The target was a DUF6916 domain-containing protein from Actinomycetota, possibly a single domain of a longer chain. Its site lay mostly on β-strands, where hydrophobic side chains sat alongside a few charged and polar ones, with loops contributing the rest.

Target sequence: MTLDLATAAAADFTPHLETPFTASMPAGDDFRLTLVDVCRGAGGPTREQFTLTFAGGPNPPVRQRILRLDHESLGGLDLFLVPIGPGVDGRQRYEAVFA

The starting design, a 94-residue minibinder: GYTVRIAAEKDIDDRLMVAAHIQNDDTGEVIAIQPRPLDAFAADMANVEDATVTVDEDTGRVTITIGDVTITIDADGTIRQVDADGKRYTRTPQ

Predicted starting complex, target first:
Amino acid sequence: MTLDLATAAAADFTPHLETPFTASMPAGDDFRLTLVDVCRGAGGPTREQFTLTFAGGPNPPVRQRILRLDHESLGGLDLFLVPIGPGVDGRQRYEAVFA
Amino acid sequence: GYTVRIAAEKDIDDRLMVAAHIQNDDTGEVIAIQPRPLDAFAADMANVEDATVTVDEDTGRVTITIGDVTITIDADGTIRQVDADGKRYTRTPQ
Repeated sequence: MTLDLATAAAADFTPHLETPFTASMPAGDDFRLTLVDVCRGAGGPTREQFTLTFAGGPNPPVRQRILRLDHESLGGLDLFLVPIGPGVDGRQRYEAVFA
Repeated sequence: GYTVRIAAEKDIDDRLMVAAHIQNDDTGEVIAIQPRPLDAFAADMANVEDATVTVDEDTGRVTITIGDVTITIDADGTIRQVDADGKRYTRTPQ
């Protein structure tokens, strides 16, 4: 089943915490990202608000952009990822915001 | 003011896909649009309060003004952004 990002919920992603996603783009090498956090927001009138945090990828980080992520269970997703700097473990962090 | 983050990339069918994260700096309210074709993105932005959207019928260029921030998205995916303080950003797709 293909996940519809317009209606996706945090619960669609929480089972996949700590699992790898392969990130790709037309020009550049693929890289691994791990889903490390799913943070629920307060919710809004039109949809559940939540933020996905991914860890990994190159140094320096890939600039904010749309990345194709492929996942064993979720299949292919196009997500807008924004680098937010390295975490305490030194790995780069990226956020995808659903709001 | 507004803080706007935006990206545009072509998909495998050569459609320009656009995504944005738009924060109202005064209220903290966020509007996030995950990737959609440019025409659908423009329609979504036309429904955003304080946003004005113009499409150039000759070039297909989409111009969006949100408060004092101006964003231009060309059909080839080039994005130009002018923030409220006049700082300019240009980004081409990879």

Structures and outcomes alike were computed from models of the interface, and nothing was measured.

In the starting model, the binder's first strand placed R5 against target Q64, F80 and V82, A7 against R65, I66 and F80, and E9 in a salt bridge with R65. On its second strand, A19 met target I66 and F80, and H21 met V97. A32 on the third strand lay against target V97 and A99, followed by Q34 and P35 in a loop. Each variant carried substitutions in the binder and was compared with the parent sequence, the best design up to that point.

Q34->V + P35->R was predicted to bind far worse. Q34 had hydrogen-bonded to the backbone of target F80 and V97 and rested on F98, while P35 lay against I66, D78 and L79. Valine has no side-chain amide for those bonds, and arginine put a long, charged chain in place of a compact ring. Either could have been responsible, as the variant could not be placed reliably on the target.

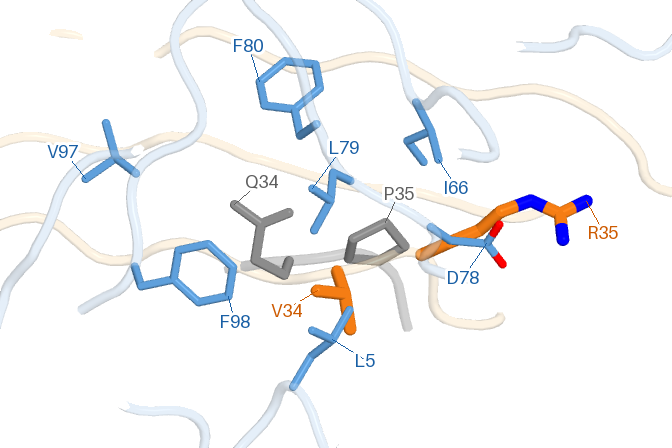
Q34->V + P35->R near target I66, L79, F80 and V97, with old side chains in gray, new ones in orange and target residues in blue. Each close-up shows one of several predicted models, with close polar atoms joined by dashes; the text goes by what most predictions agree on, which may be fewer bonds.

A7->V + Q94->Y ranked about level with the parent sequence and was not kept. V7 retained alanine's contacts with target I66 and F80 but lost R65. At the C-terminus, where glutamine had only grazed the target, Y94 hydrogen-bonded to R63 and leaned on R65. Binder E9 and A32 gained hydrogen bonds to the target backbone, while R5 left F80 and V82, so gains and losses may have cancelled.

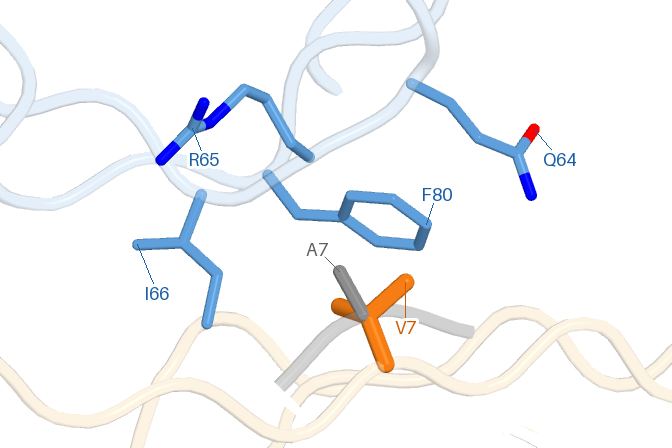
A7->V beside target Q64, R65, I66 and F80.

With E9->K + A19->E, predicted affinity decreased sharply, and no dependable binding mode emerged. Lysine put a positive charge where E9 had paired with target R65, and glutamate put a negative one where A19 had touched I66 and F80. Charge repulsion and the cost of burying a carboxylate were both plausible causes.

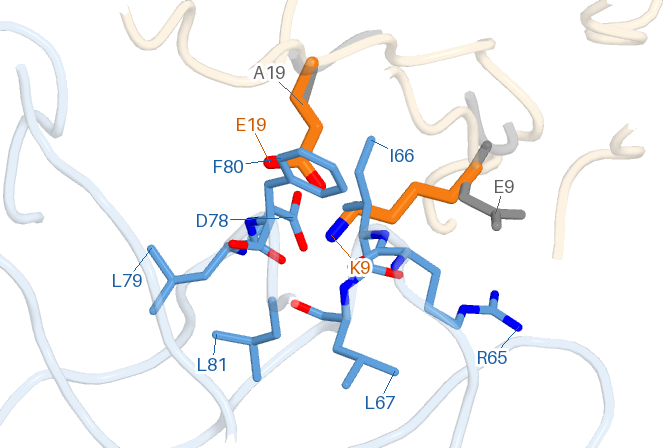
E9->K + A19->E laid onto the parent's pose, near target R65, I66 and F80.

Q34->G + P35->M was predicted to destabilize the complex severely, leaving its arrangement uncertain. Glycine removed the amide that had reached the backbone of target F80 and V97. Methionine could in principle suit I66 and L79, but losing proline while adding glycine probably loosened the loop.

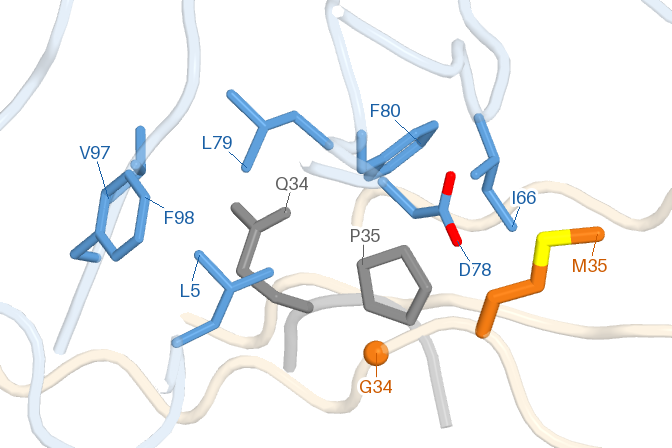
Q34->G + P35->M with target I66, D78, L79, F80 and V97.

R5->T + A8->L ranked worse, and the model did not settle on a position for the binder. Threonine was probably too short to reproduce arginine's hydrogen bond to target Q64 and its reach across F80 and V82. Leucine also added bulk where A8 had just brushed I66, and the two effects could not be separated.

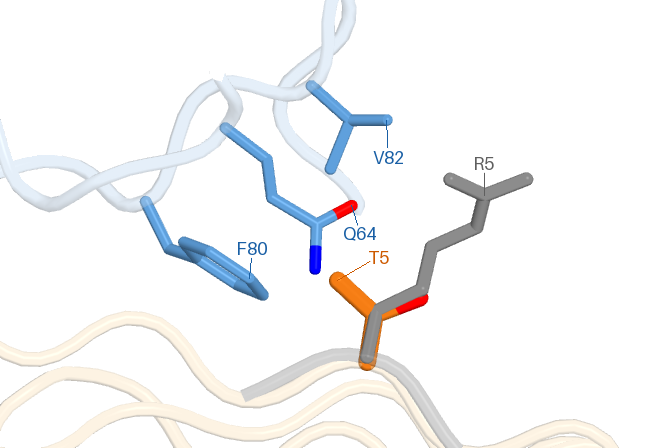
R5->T superimposed on the parent's pose, beside target Q64, F80 and V82.

On its own, A8->P was predicted to bind much worse, with no trustworthy docking. The faint contact between A8 and target I66 hardly explained this. More likely proline, which lacks a backbone NH and fits poorly within β-strands, distorted the strand carrying R5, A7 and E9.

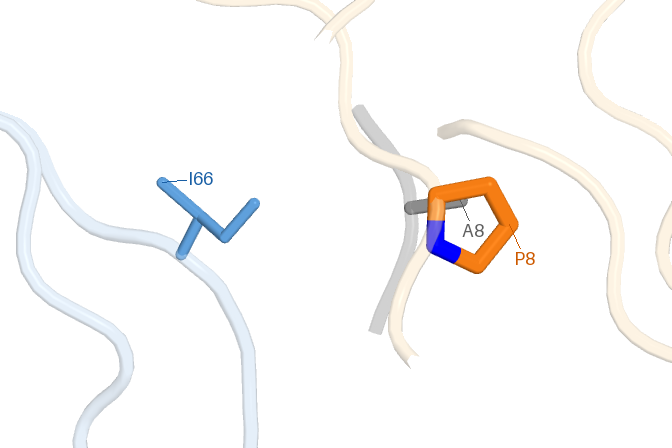
A8->P next to target I66.

For R5->E + P35->Y, predicted affinity fell steeply and the interface was unresolved. Glutamate shortened the side chain that had spanned target Q64, F80 and V82 and reversed its charge. Tyrosine brought a large ring to the spot proline had occupied against I66, D78 and L79. The variant thus disturbed two parts of the interface at once.

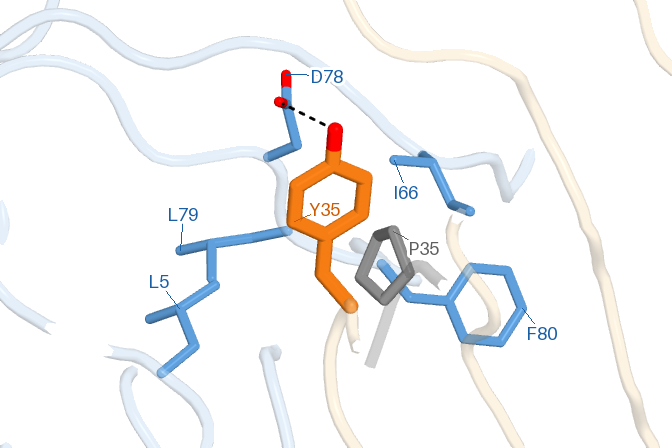
P35->Y among target I66, D78, L79 and F80.

V30->A left predicted binding essentially unchanged and was not carried forward. On the third strand, valine had skimmed target V97 and A99, and alanine skimmed Q49 and A99 instead, while binder A32 picked up F98. Position 30 seemed too peripheral for the lost methyl groups to matter.

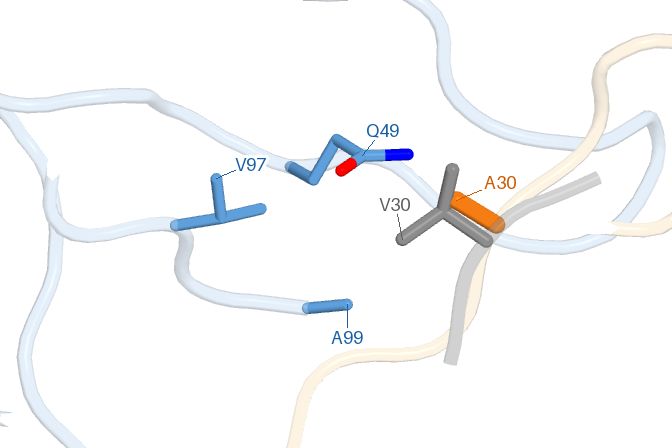
V30->A near target Q49, V97 and A99.

A7->L + A32->D was predicted to destabilize the complex, and its geometry could not be assigned with confidence. Both alanines had sat directly against the target, A7 on R65, I66 and F80, and A32 on V97 and A99. Leucine may have exceeded a space that accepted valine, or aspartate may have been ill suited to its nonpolar neighbors.

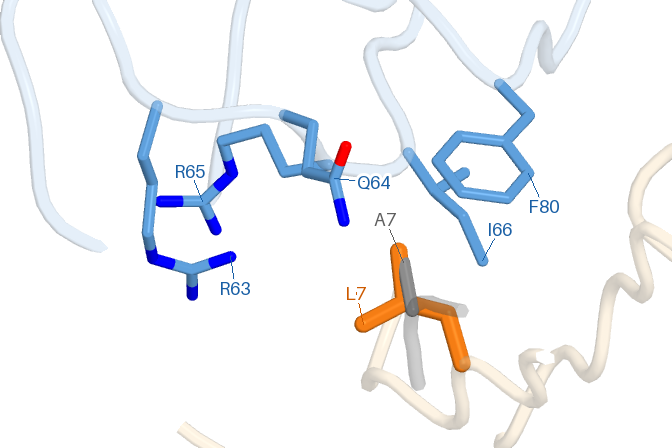
A7->L facing target R65, I66 and F80.

P93->Y ranked no differently to speak of, so the parent sequence stayed. Proline had made no lasting contact from the tail, and tyrosine only glanced off target R63 and R65. Binder A32 gained F98 and a backbone hydrogen bond to A99, Q34 gained L5, and R5 lost V82, with no evident net benefit.

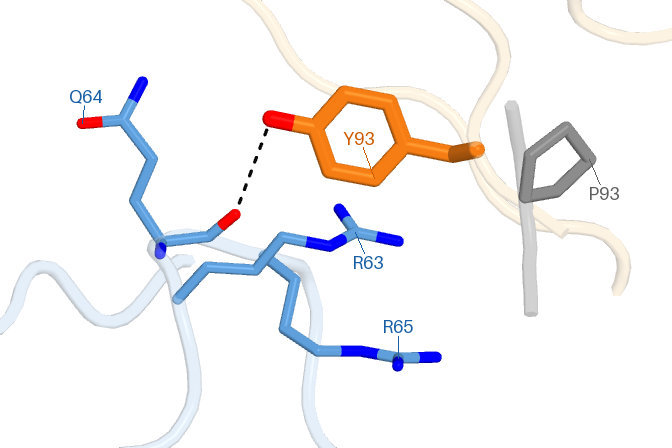
P93->Y near target R63, Q64 and R65.

R91->D was predicted to bind better and became the new parent sequence. On the binder's eighth strand, arginine had had no persistent target partner, and aspartate came only lightly into contact with target R63. So faint a contact explained little. A reasonable inference was that trading a positive charge for a negative one suited this arginine-bearing edge of the site.

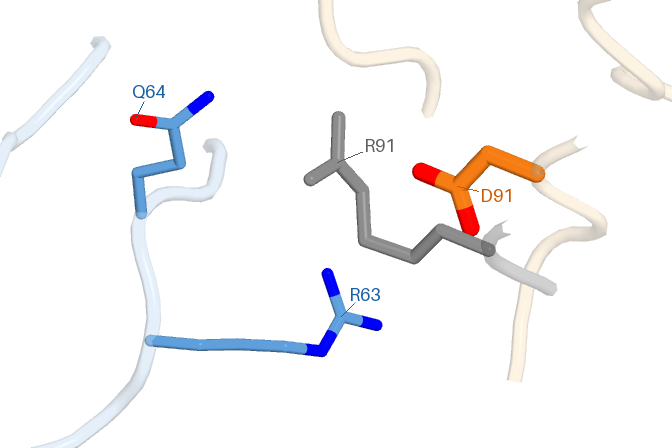
R91->D beside target R63 and Q64.

Against this new parent, A19->G decreased predicted affinity. Alanine's methyl group had rested on target I66 and F80, which glycine scarcely reached. Binder A7 gained contact with I66 and P35 with F80, but not enough to compensate. The methyl probably filled a small hydrophobic space, and glycine may also have weakened the strand.

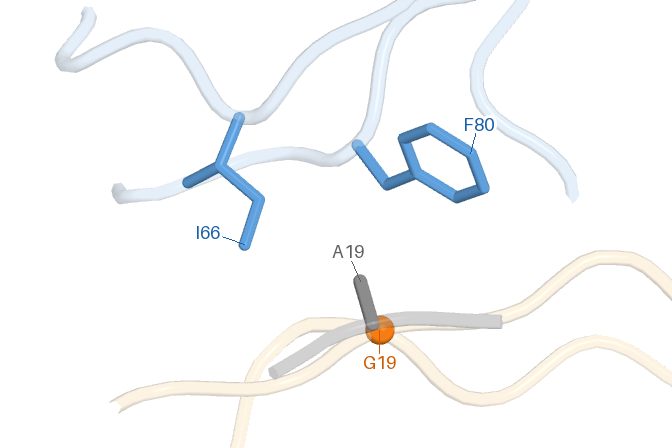
A19->G opposite target I66 and F80.

V30->P + A32->S had little effect on the predicted stability of the complex and was not retained. P30 settled against target A99, which valine had only skimmed. S32 preserved what alanine did in this parent, contacting V97, F98 and A99 and forming a backbone-to-backbone hydrogen bond with A99. That bond needs no particular side chain, and serine was apparently small enough to fit.

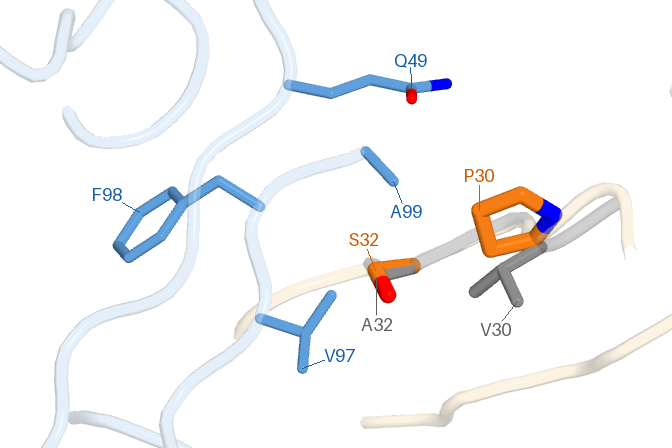
V30->P + A32->S with target Q49, V97, F98 and A99.

I6->V + E9->W ranked worse than the parent sequence. Valine kept isoleucine's marginal contact with target Q64 and F80. Tryptophan spread over P26, I66, R68 and D78 but gave up the salt bridge to R65, and binder A32 lost its packing against A99. The broader surface seemed a poor exchange for the charge pair, although the tryptophan was not tested alone.

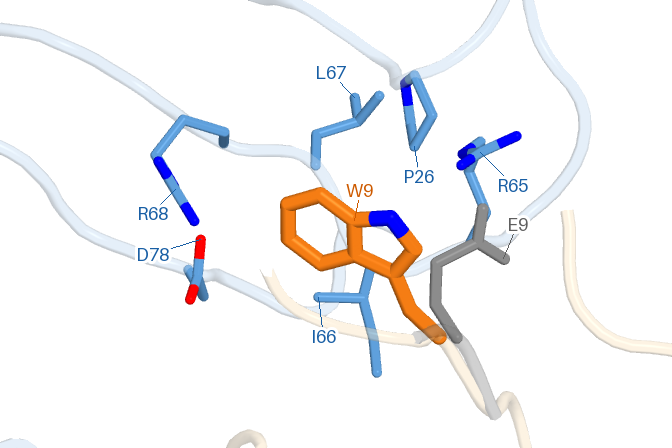
E9->W among target P26, R65, I66, R68 and D78.

A8->N + P35->S was predicted to bind far worse and yielded no well-defined complex. Serine replaced the ring lying against target I66, D78 and L79 with a small polar group. Asparagine, a poor strand former, replaced the alanine at the edge of I66. Weaker packing, a less ordered backbone or both could have accounted for the drop.

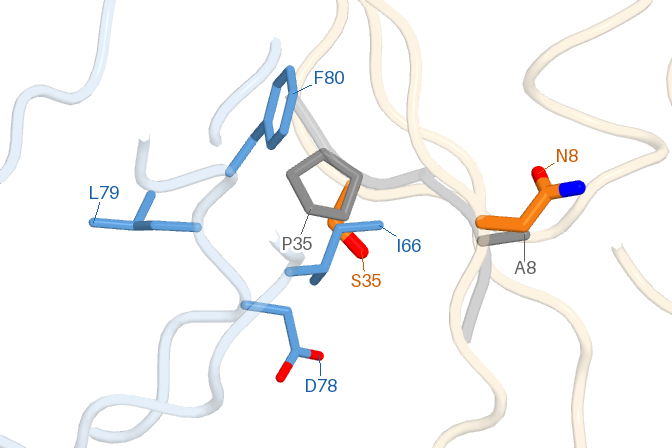
A8->N + P35->S near target I66, D78, L79 and F80.

With H21->I + D25->L, predicted affinity increased greatly, and the variant became the parent sequence. H21 had contacted only target V97, whereas I21 reached both V97 and F80. A branched, nonpolar side chain suits that pair and also favors a β-strand. Loop position 25 had no consistent target contact as either aspartate or leucine. The contacts therefore pointed to I21, but neither substitution was tested separately, and an indirect contribution from L25 remained possible.

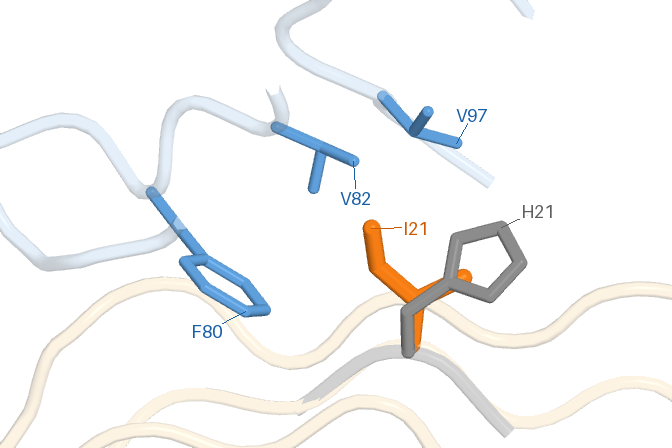
H21->I with target F80, V82 and V97.

The best design overall carried H21->I + D25->L + R91->D. It ranked far better than the start, and its interface was modelled with confidence.

Final sequence: GYTVRIAAEKDIDDRLMVAAIIQNLDTGEVIAIQPRPLDAFAADMANVEDATVTVDEDTGRVTITIGDVTITIDADGTIRQVDADGKRYTDTPQ

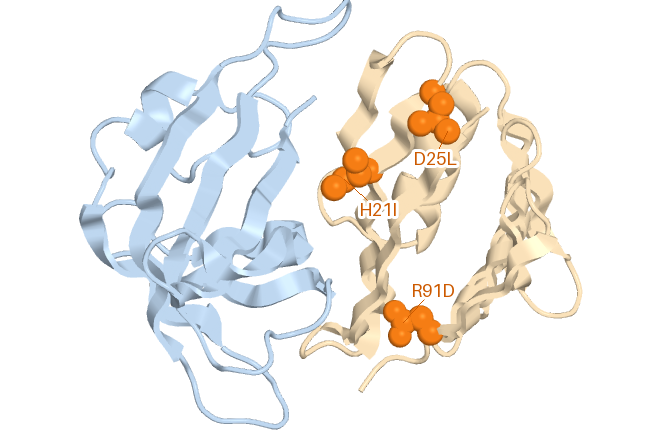
The final complex, with the target in pale blue, the binder in pale orange and the side chains that differ from the start as orange spheres.

Taken together, the predictions favored a closely fitted nonpolar cover over target I66, F80 and V97. That meant alanine or valine at binder position 7, alanine rather than glycine at 19, isoleucine at 21 (tested only alongside L25), and a small residue at 32, whose backbone paired with target A99. Around this center they favored keeping R5 for target Q64, F80 and V82, E9 for R65, Q34 for the backbone of V97, and P35 for I66, D78 and L79. Every variant that changed one of these four ranked lower, though always with a second substitution present. Aspartate was preferred to arginine at binder position 91, near target R63, while positions 30, 93 and 94 tolerated change without gain. The clearest things to avoid were proline at 8 and glycine at 19, and the paired substitutions also argued against acidic residues at 19 or 32 and against losing the salt bridge at 9.